# Side-chain swaps in a minibinder against a DUF805 domain-containing protein

The target was a DUF805 domain-containing protein from Sphingomonadaceae.

Target sequence: MDVGEVLFAYRGRVGRLPFVATIAASWVLLFASRYDIRFVHFLAGLSQPALLGSMAMAAWIASAVMVKRLHDVGWSGLNTIWIALLALLGDPLDTSAPLLMGTAAVSIFAQLWLCIEPGARRANRFGNAAPLGG

Starting binder sequence: SKELADYLTILLAIFIKFGVLADAAVNGGSAEAIDAADDVMDAMISRQRGDFETYEESKKELEDRLEEAKKKGDTRLVELIEKLLEFLEEMA

Backbone model:
């Protein structure tokens, strides 16, 4: 596996396993102030710019992996835009704001669908089929 | 799986490296901070892959950077490297 291509290239396809791993790690980093995660405390303890820089890198990697995951199921990578915007604008945990919870829920549902949907088994307009993970 | 663990380790190492880079950029840090983050990345990956010789070399290089930073009186670099070493020890 060429990790640099998986993390940073926007063309090609990526399967479910790298997508799940990347999205889980990125969610943990971006939400983790709520969960007292040691890695986030380590980064925040270095400095605030260190935490923010790591979050920016996580967002970049997550966007590349999501674009390729969409390619694997035969969809345009432009769908990353609305999935990311709904995740940023919504708040899945703000029970006092049902609109914000609904906005986030649509994005979360789309991401969960990408976690479980098998990719196209044949080559498609975005490349050859990604290996199915274990 | 081993492939998943390798992938996650590299991902976390990249988060650390770019966190250190951002700190250096905002706070006027030096290239030694980035070199220290590279040593941490090498140590993390080596540990995950079972290459303990490379792990010990990377950790020793990081410890050498700590001593050099202490001699220079670079307090920010000393604090950074101490936190990086603490992270490596907790990871083990």
């Amino acid at each position: 596996m060429d990790v640099g291509e998986v993390l940073f290239a926007y063309r090609g396809r990526v399967g479910r396993l790298p997508f799940v791993a990347t999205i889980a790690a990125s969610w943990v980093l971006l939400f983790a102030s709520r969960y007292d995660i040691r890695f986030v405390h380590f980064l925040a303890g270095l400095s605030q710019p260190a935490l923010l820089g790591s979050m920016a890198m996580a967002a970049w990697i997550a966007s590349a992996v999501m674009v390729k995951r969409l390619h694997d199921v035969g969809w345009s990578g432009l769908n990353t835009i609305w999935i990311a915007l709904l995740a940023l604008l919504g708040d899945p945990l703000d029970t006092s704001a049902p609109l914000l919870m609904g906005t986030a829920a649509v994005s979360i549902f789309a991401q969960l669908w990408l976690c479980i949907e098998p990719g196209a088994r044949r080559a498609n307009r975005f490349g050859n089929a990604a290996p199915l993970g274990g | 799986s081993k492939e998943l663990a390798d992938y996650l380790t590299i991902l976390l190492a990249i988060f650390i490296k770019f966190g250190v880079l951002a700190d250096a950029a905002v706070n006027g840090g030096s290239a030694e901070a980035i070199d220290a983050a590279d040593d941490v990345m090498d140590a993390m990956i080596s540990r995950q892959r079972g290459d303990f010789e490379t792990y010990e070399e990377s950790k020793k290089e990081l410890e050498d950077r700590l001593e050099e930073a202490k001699k220079k009186g670079d307090t920010r670099l000393v604090e950074l490297i101490e936190k990086l070493l603490e992270f490596l020890e907790e990871m083990a």

Nothing here was measured; every structure and outcome was a computed prediction.

## p.Glu3Gln + p.Leu11Lys

In helix 1 of the starting binder, the first template, Glu3 grazed target Met1 and Leu11 rested against target Ile61. With both swaps, predicted binding fell sharply. The candidate had no reliable pose, so there were no new contacts to read. Burying a charged lysine against isoleucine was the likelier problem, though the swaps were not separated.

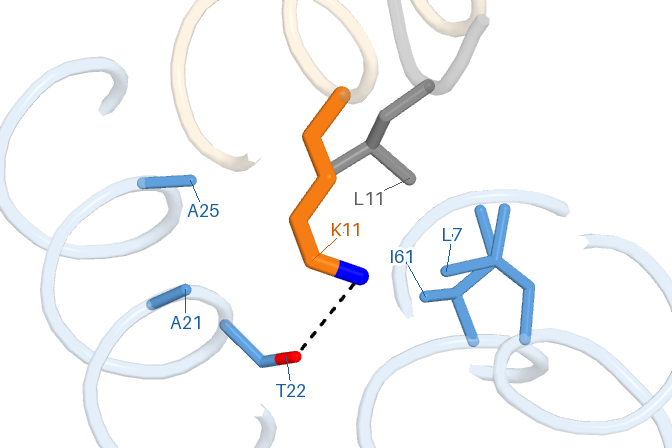
The p.Leu11Lys swap, with the old side chain gray, the new one orange, and target residues including Leu7, Ala21 and Ile61 blue. These views use one predicted model apiece and draw its polar contacts as dashes; the text goes by what most predictions agree on, which may be fewer bonds.

## p.Ile14Tyr

Binder Ile14 lay against target Met57. When tyrosine was introduced there, modelled binding held about steady, and the template stayed. The ring met target Leu7 and Phe8 instead. Elsewhere, binder Leu4 picked up target Leu17, while binder Leu84 lost target Phe42. It looked like a roughly even trade of hydrophobic contacts.

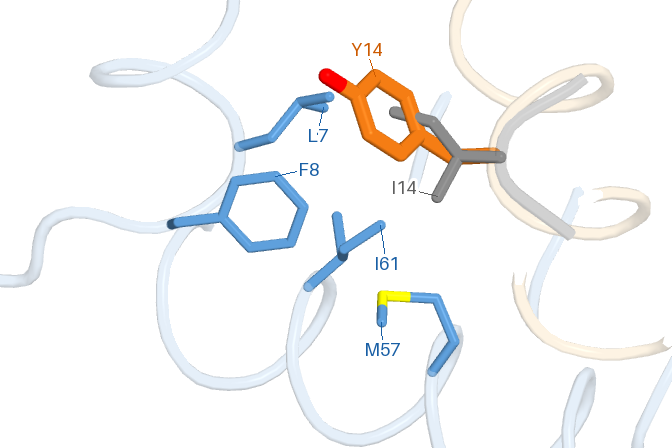
The p.Ile14Tyr swap among target Leu7, Phe8, Met57 and Ile61.

## p.Ile14Arg

The same isoleucine, beside target Met57, next became arginine. In this candidate, predicted recognition of the target was far poorer than in the template. No dependable complex emerged. Since bulky tyrosine had been tolerated, charge on a greasy surface seemed a better explanation than size.

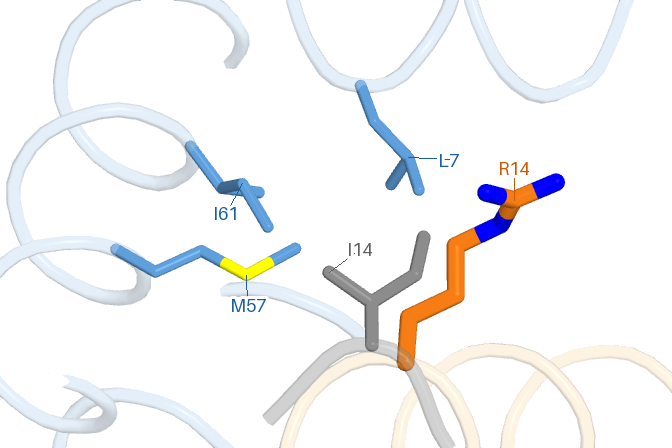
The p.Ile14Arg swap with target Leu7, Met57 and Ile61.

## p.Phe15Tyr

Binder Phe15 sat among target Leu29, Phe39 and Ala58, its backbone hydrogen-bonded to target Ser54. With tyrosine present, the binder's predicted hold tightened, and this candidate became the template. Tyr15 kept those contacts and added target Ala25 and Met57. No hydrogen bond appeared for the hydroxyl, so the slightly longer side chain probably just filled the space better.

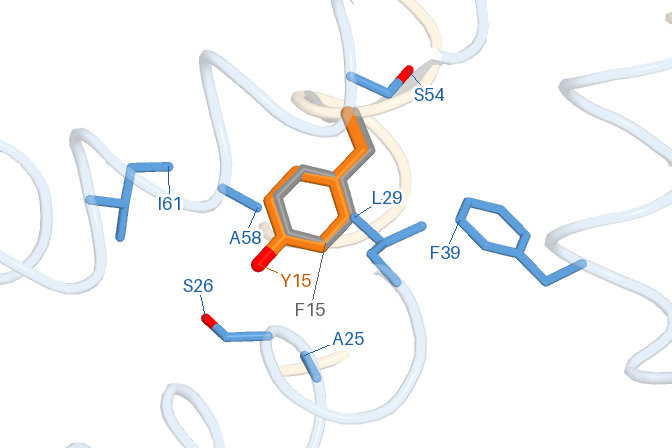
The p.Phe15Tyr swap amid target residues including Ala25, Leu29, Phe39 and Ala58.

## p.Asn27Leu + p.Leu80Ala

Binder Asn27 brushed target Ser47 and Pro49, and binder Leu80, on helix 4, just reached target Leu46. The two swaps sent computed binding far below the template's, and the binder could not be placed with confidence. Such light contacts did not explain so large a loss. Trimming Leu80 might have disturbed the binder's own packing, but neither swap was tested alone.

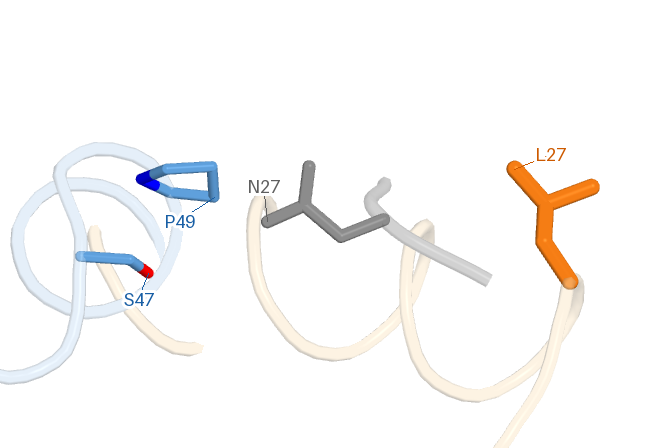
The p.Asn27Leu swap, laid onto the template's pose, near target Ser47 and Pro49.

## p.Asp23Asn

Binder Asp23, on helix 1, made a hydrogen bond to Ser47 in a target loop. When asparagine went into the template, predicted binding declined steeply. Asn23 still made that bond, so the contacts left the result unexplained. The negative charge may have mattered, as a carboxylate generally accepts hydrogen bonds more strongly than an amide.

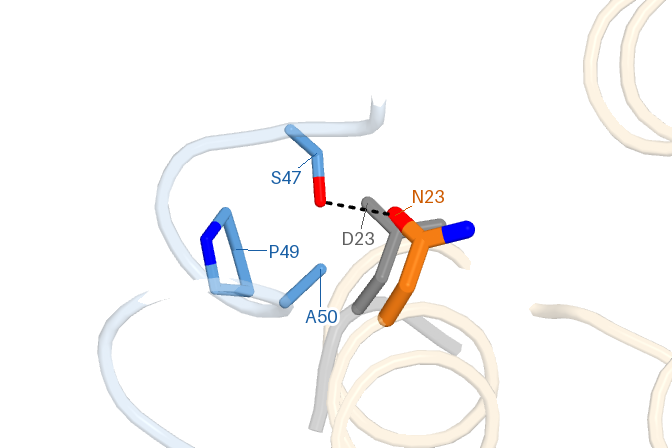
The p.Asp23Asn swap beside target Ser47, Pro49 and Ala50.

## p.Ile10Thr + p.Asn27Asp

Binder Ile10 leaned on target Val3, while binder Asn27 skimmed target Ser47 and Pro49. In the doubly swapped candidate, modelled recognition was poorer than in the template. Thr10 only grazed target Val3 and Leu7, and Asp27 kept just a faint touch on Pro49, although binder Leu11 gained target Leu7. A smaller, more polar threonine plausibly covered Val3 less well, but the new charge could also have contributed.

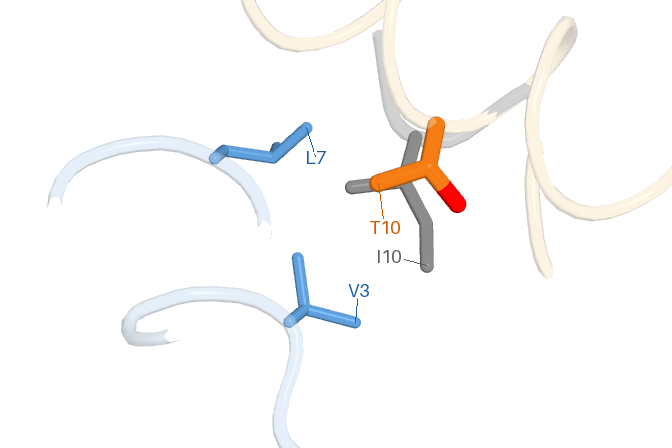
The p.Ile10Thr swap with target Val3 and Leu7.

## p.Leu8Met + p.Gly19Asn

Binder Leu8 contacted target Ala21, and binder Gly19 lay lightly against target Pro49, Ala50, Gly53 and Ser54. With both swaps present, the predicted hold loosened drastically, leaving no trustworthy pose. Glycine lets helices approach closely, and asparagine may have been too large for the gap. A cost from the more flexible methionine could not be excluded.

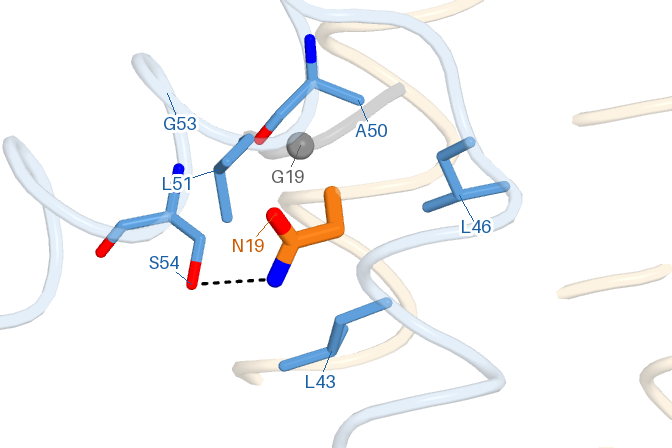
The p.Gly19Asn swap facing target residues including Ala50, Gly53 and Ser54.

## p.Ile14Leu + p.Tyr15Phe

In the template, Ile14 touched target Phe8 and Met57, and Tyr15 sat among target Ala25, Leu29, Phe39, Met57 and Ala58. Swapping both brought predicted binding down a long way. Leu14 kept Phe8 but lost Met57, while Phe15 lost Ala25 and retained its backbone bond to target Ser54. Thinner packing at neighbouring positions may have added up, conservative though each swap looked.

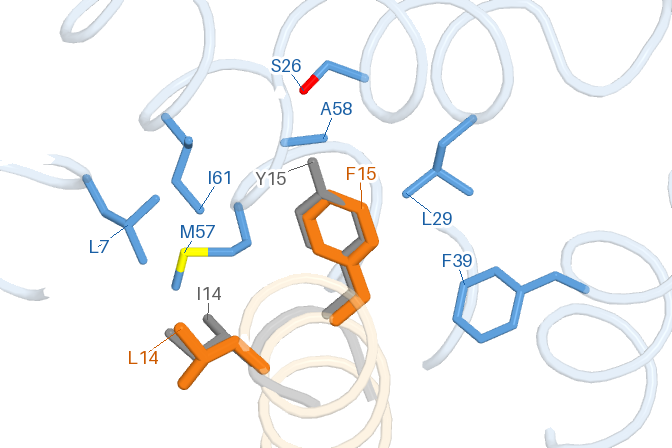
The p.Ile14Leu and p.Tyr15Phe swaps with target residues including Leu29, Phe39 and Met57.

## p.Ile14Tyr + p.Glu79Asp

Binder Ile14 again started against target Phe8 and Met57, whereas Glu79, on binder helix 4, had no consistent target partner. When both swaps entered the template, computed binding improved, and both were carried forward. Tyr14 lay against target Leu7 and Phe8, a suitable surface for an aromatic ring, and Asp79 still made no lasting contact. Tyr14 alone had been neutral earlier, so the gain could have reflected its new neighbour Tyr15, an indirect effect of Asp79, or both.

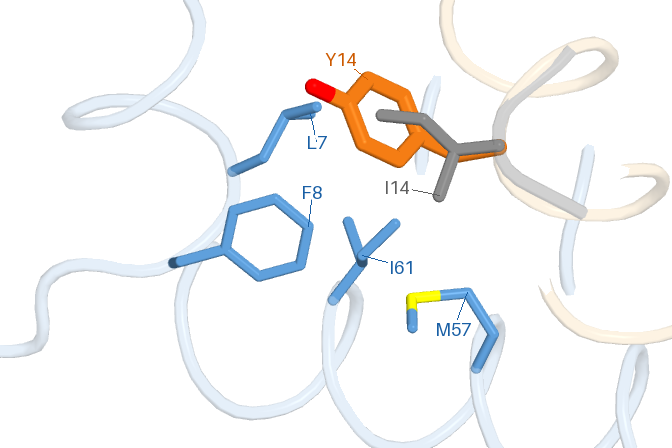
The p.Ile14Tyr swap alongside target Leu7, Phe8, Met57 and Ile61.

## p.Leu11Ile + p.Ile16Asp

Binder Leu11 met target Ile61, and binder Ile16 nestled against target Phe39 and Phe42. In this candidate, predicted recognition was much poorer than in the template, and no convincing pose was found. Aspartate against phenylalanine rings was the obvious suspect, since it would shed water with no polar partner in return. Moving the side-chain branch at binder position 11 may also have hurt.

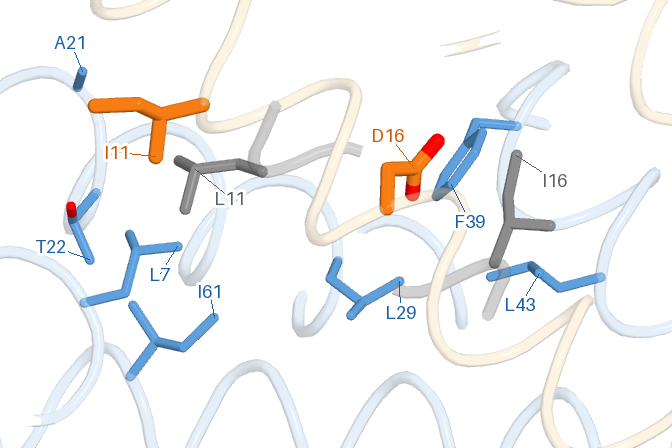
The p.Leu11Ile and p.Ile16Asp swaps, laid onto the template's pose, with target residues including Phe39, Leu43 and Ile61.

## p.Leu80Glu

Binder Leu80 by now rested against target Leu46. With glutamate in its place, the modelled hold was essentially unchanged, and the template kept its leucine. Glu80 made only glancing contact with Leu46. That packing apparently contributed little, perhaps because it lay at the rim, where a charge could stay in water.

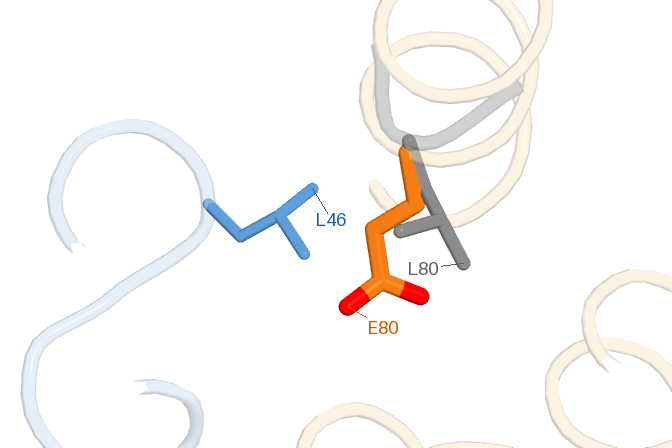
The p.Leu80Glu swap next to target Leu46.

## p.Phe18Gly

Binder Phe18, on helix 1, pressed against target Met57. Swapping it for glycine raised predicted binding and gave a new template. Gly18 only skimmed target Gly53, Ser54 and Met57, and binder Tyr15 lost Met57, but binder Tyr7 gained target Met1 and binder Tyr14 gained target Val3. Removing the ring probably let the helix settle more snugly against the target's N-terminal end.

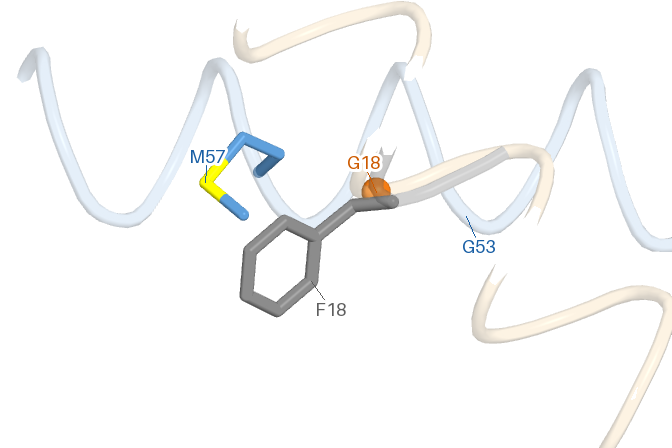
The p.Phe18Gly swap opposite target Gly53 and Met57.

## p.Phe87Trp

Phe87, on binder helix 4, lay against target Phe39 and Phe42. When tryptophan was introduced, expected binding stayed about level, and the swap was not kept. Trp87 met the same partners, suggesting room for a larger ring but little more for it to gain.

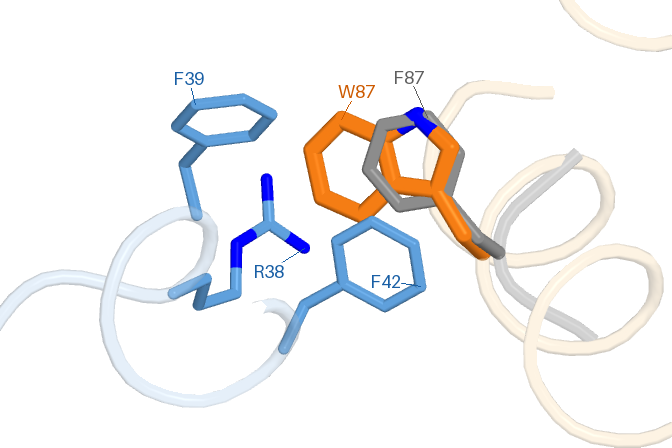
The p.Phe87Trp swap with target Arg38, Phe39 and Phe42.

## p.Gly18Phe + p.Gly19Ala

Binder Gly18 and Gly19 together brushed target Pro49, Ala50, Gly53, Ser54 and Met57. In the candidate replacing both, computed recognition was poorer than in the template. Phe18 and binder Tyr15 regained Met57, and Ala19 met Ala50. However, binder Tyr7 lost target Met1, binder Tyr14 lost target Val3, and the backbone bond from Tyr15 to Ser54 disappeared. Added bulk seemed to prop the helix away, though the restored phenylalanine alone might have explained the decline.

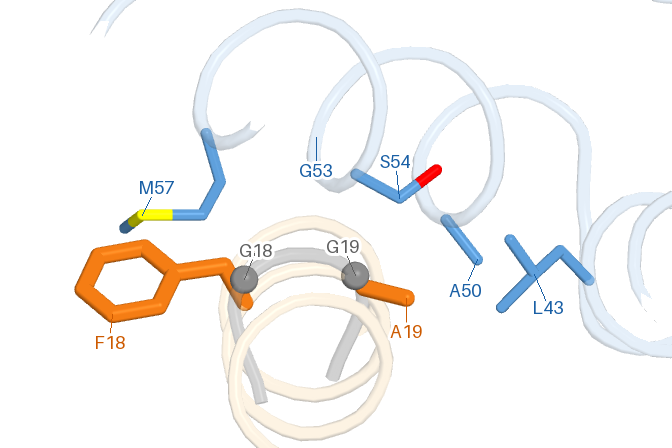
The p.Gly18Phe and p.Gly19Ala swaps facing target residues including Ala50, Gly53, Ser54 and Met57.

## p.Tyr15Phe

Binder Tyr15 now touched target Ala25, Leu29, Phe39, Ala58 and Ile61. With phenylalanine back, the predicted hold loosened, and the template stood. Phe15 lost Ile61 but kept the rest, including the backbone bond to target Ser54. Binder Tyr7 and Tyr14 also let go of target Met1 and Val3, respectively. This single swap supported the idea that tyrosine filled the site better and helped seat the helix.

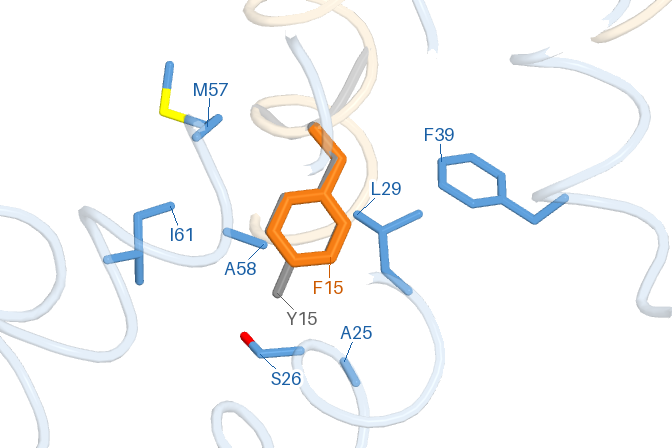
The p.Tyr15Phe swap among target residues including Ala25, Leu29, Phe39 and Ile61.

## The final design: p.Ile14Tyr + p.Phe15Tyr + p.Phe18Gly + p.Glu79Asp

The best design carried these four swaps. It was predicted to bind far better than the starting binder, with a confidently modelled interface.

Final binder sequence: SKELADYLTILLAYYIKGGVLADAAVNGGSAEAIDAADDVMDAMISRQRGDFETYEESKKELEDRLEEAKKKGDTRLVDLIEKLLEFLEEMA

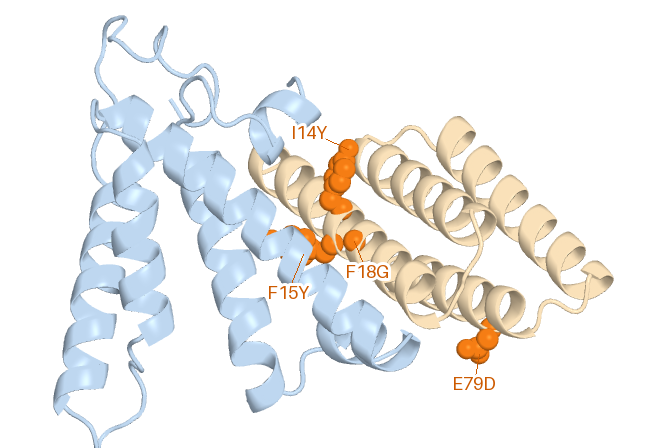
The whole final complex, with the target pale blue, the binder pale orange and the side chains that differ from the start as orange spheres.

## What the predictions favored

The predictions favored a largely hydrophobic face on binder helix 1. The clearest preferences were tyrosine over phenylalanine at position 15, beside target Leu29 and Phe39, and glycine over phenylalanine at 18, opposite target Gly53 and Met57. Binder position 14 accepted isoleucine or tyrosine. The best design also kept Gly19 and aliphatic side chains at 8, 10, 11 and 16, although these were probed only in paired swaps.

Among the polar contacts, binder position 23 favored aspartate over asparagine against target Ser47. Binder Tyr7 and Lys83 hydrogen-bonded to target Thr22 and the target Gly45 backbone, respectively, but were never varied. Binder helix 4 tolerated leucine or glutamate at 80 and phenylalanine or tryptophan at 87.

The predictions argued against charge on the binder's hydrophobic face, directly for arginine at 14 and through paired swaps for lysine at 11 and aspartate at 16. They also disfavored bulk at 18, and possibly at 19, where the binder and target helices seemed to fit best close together.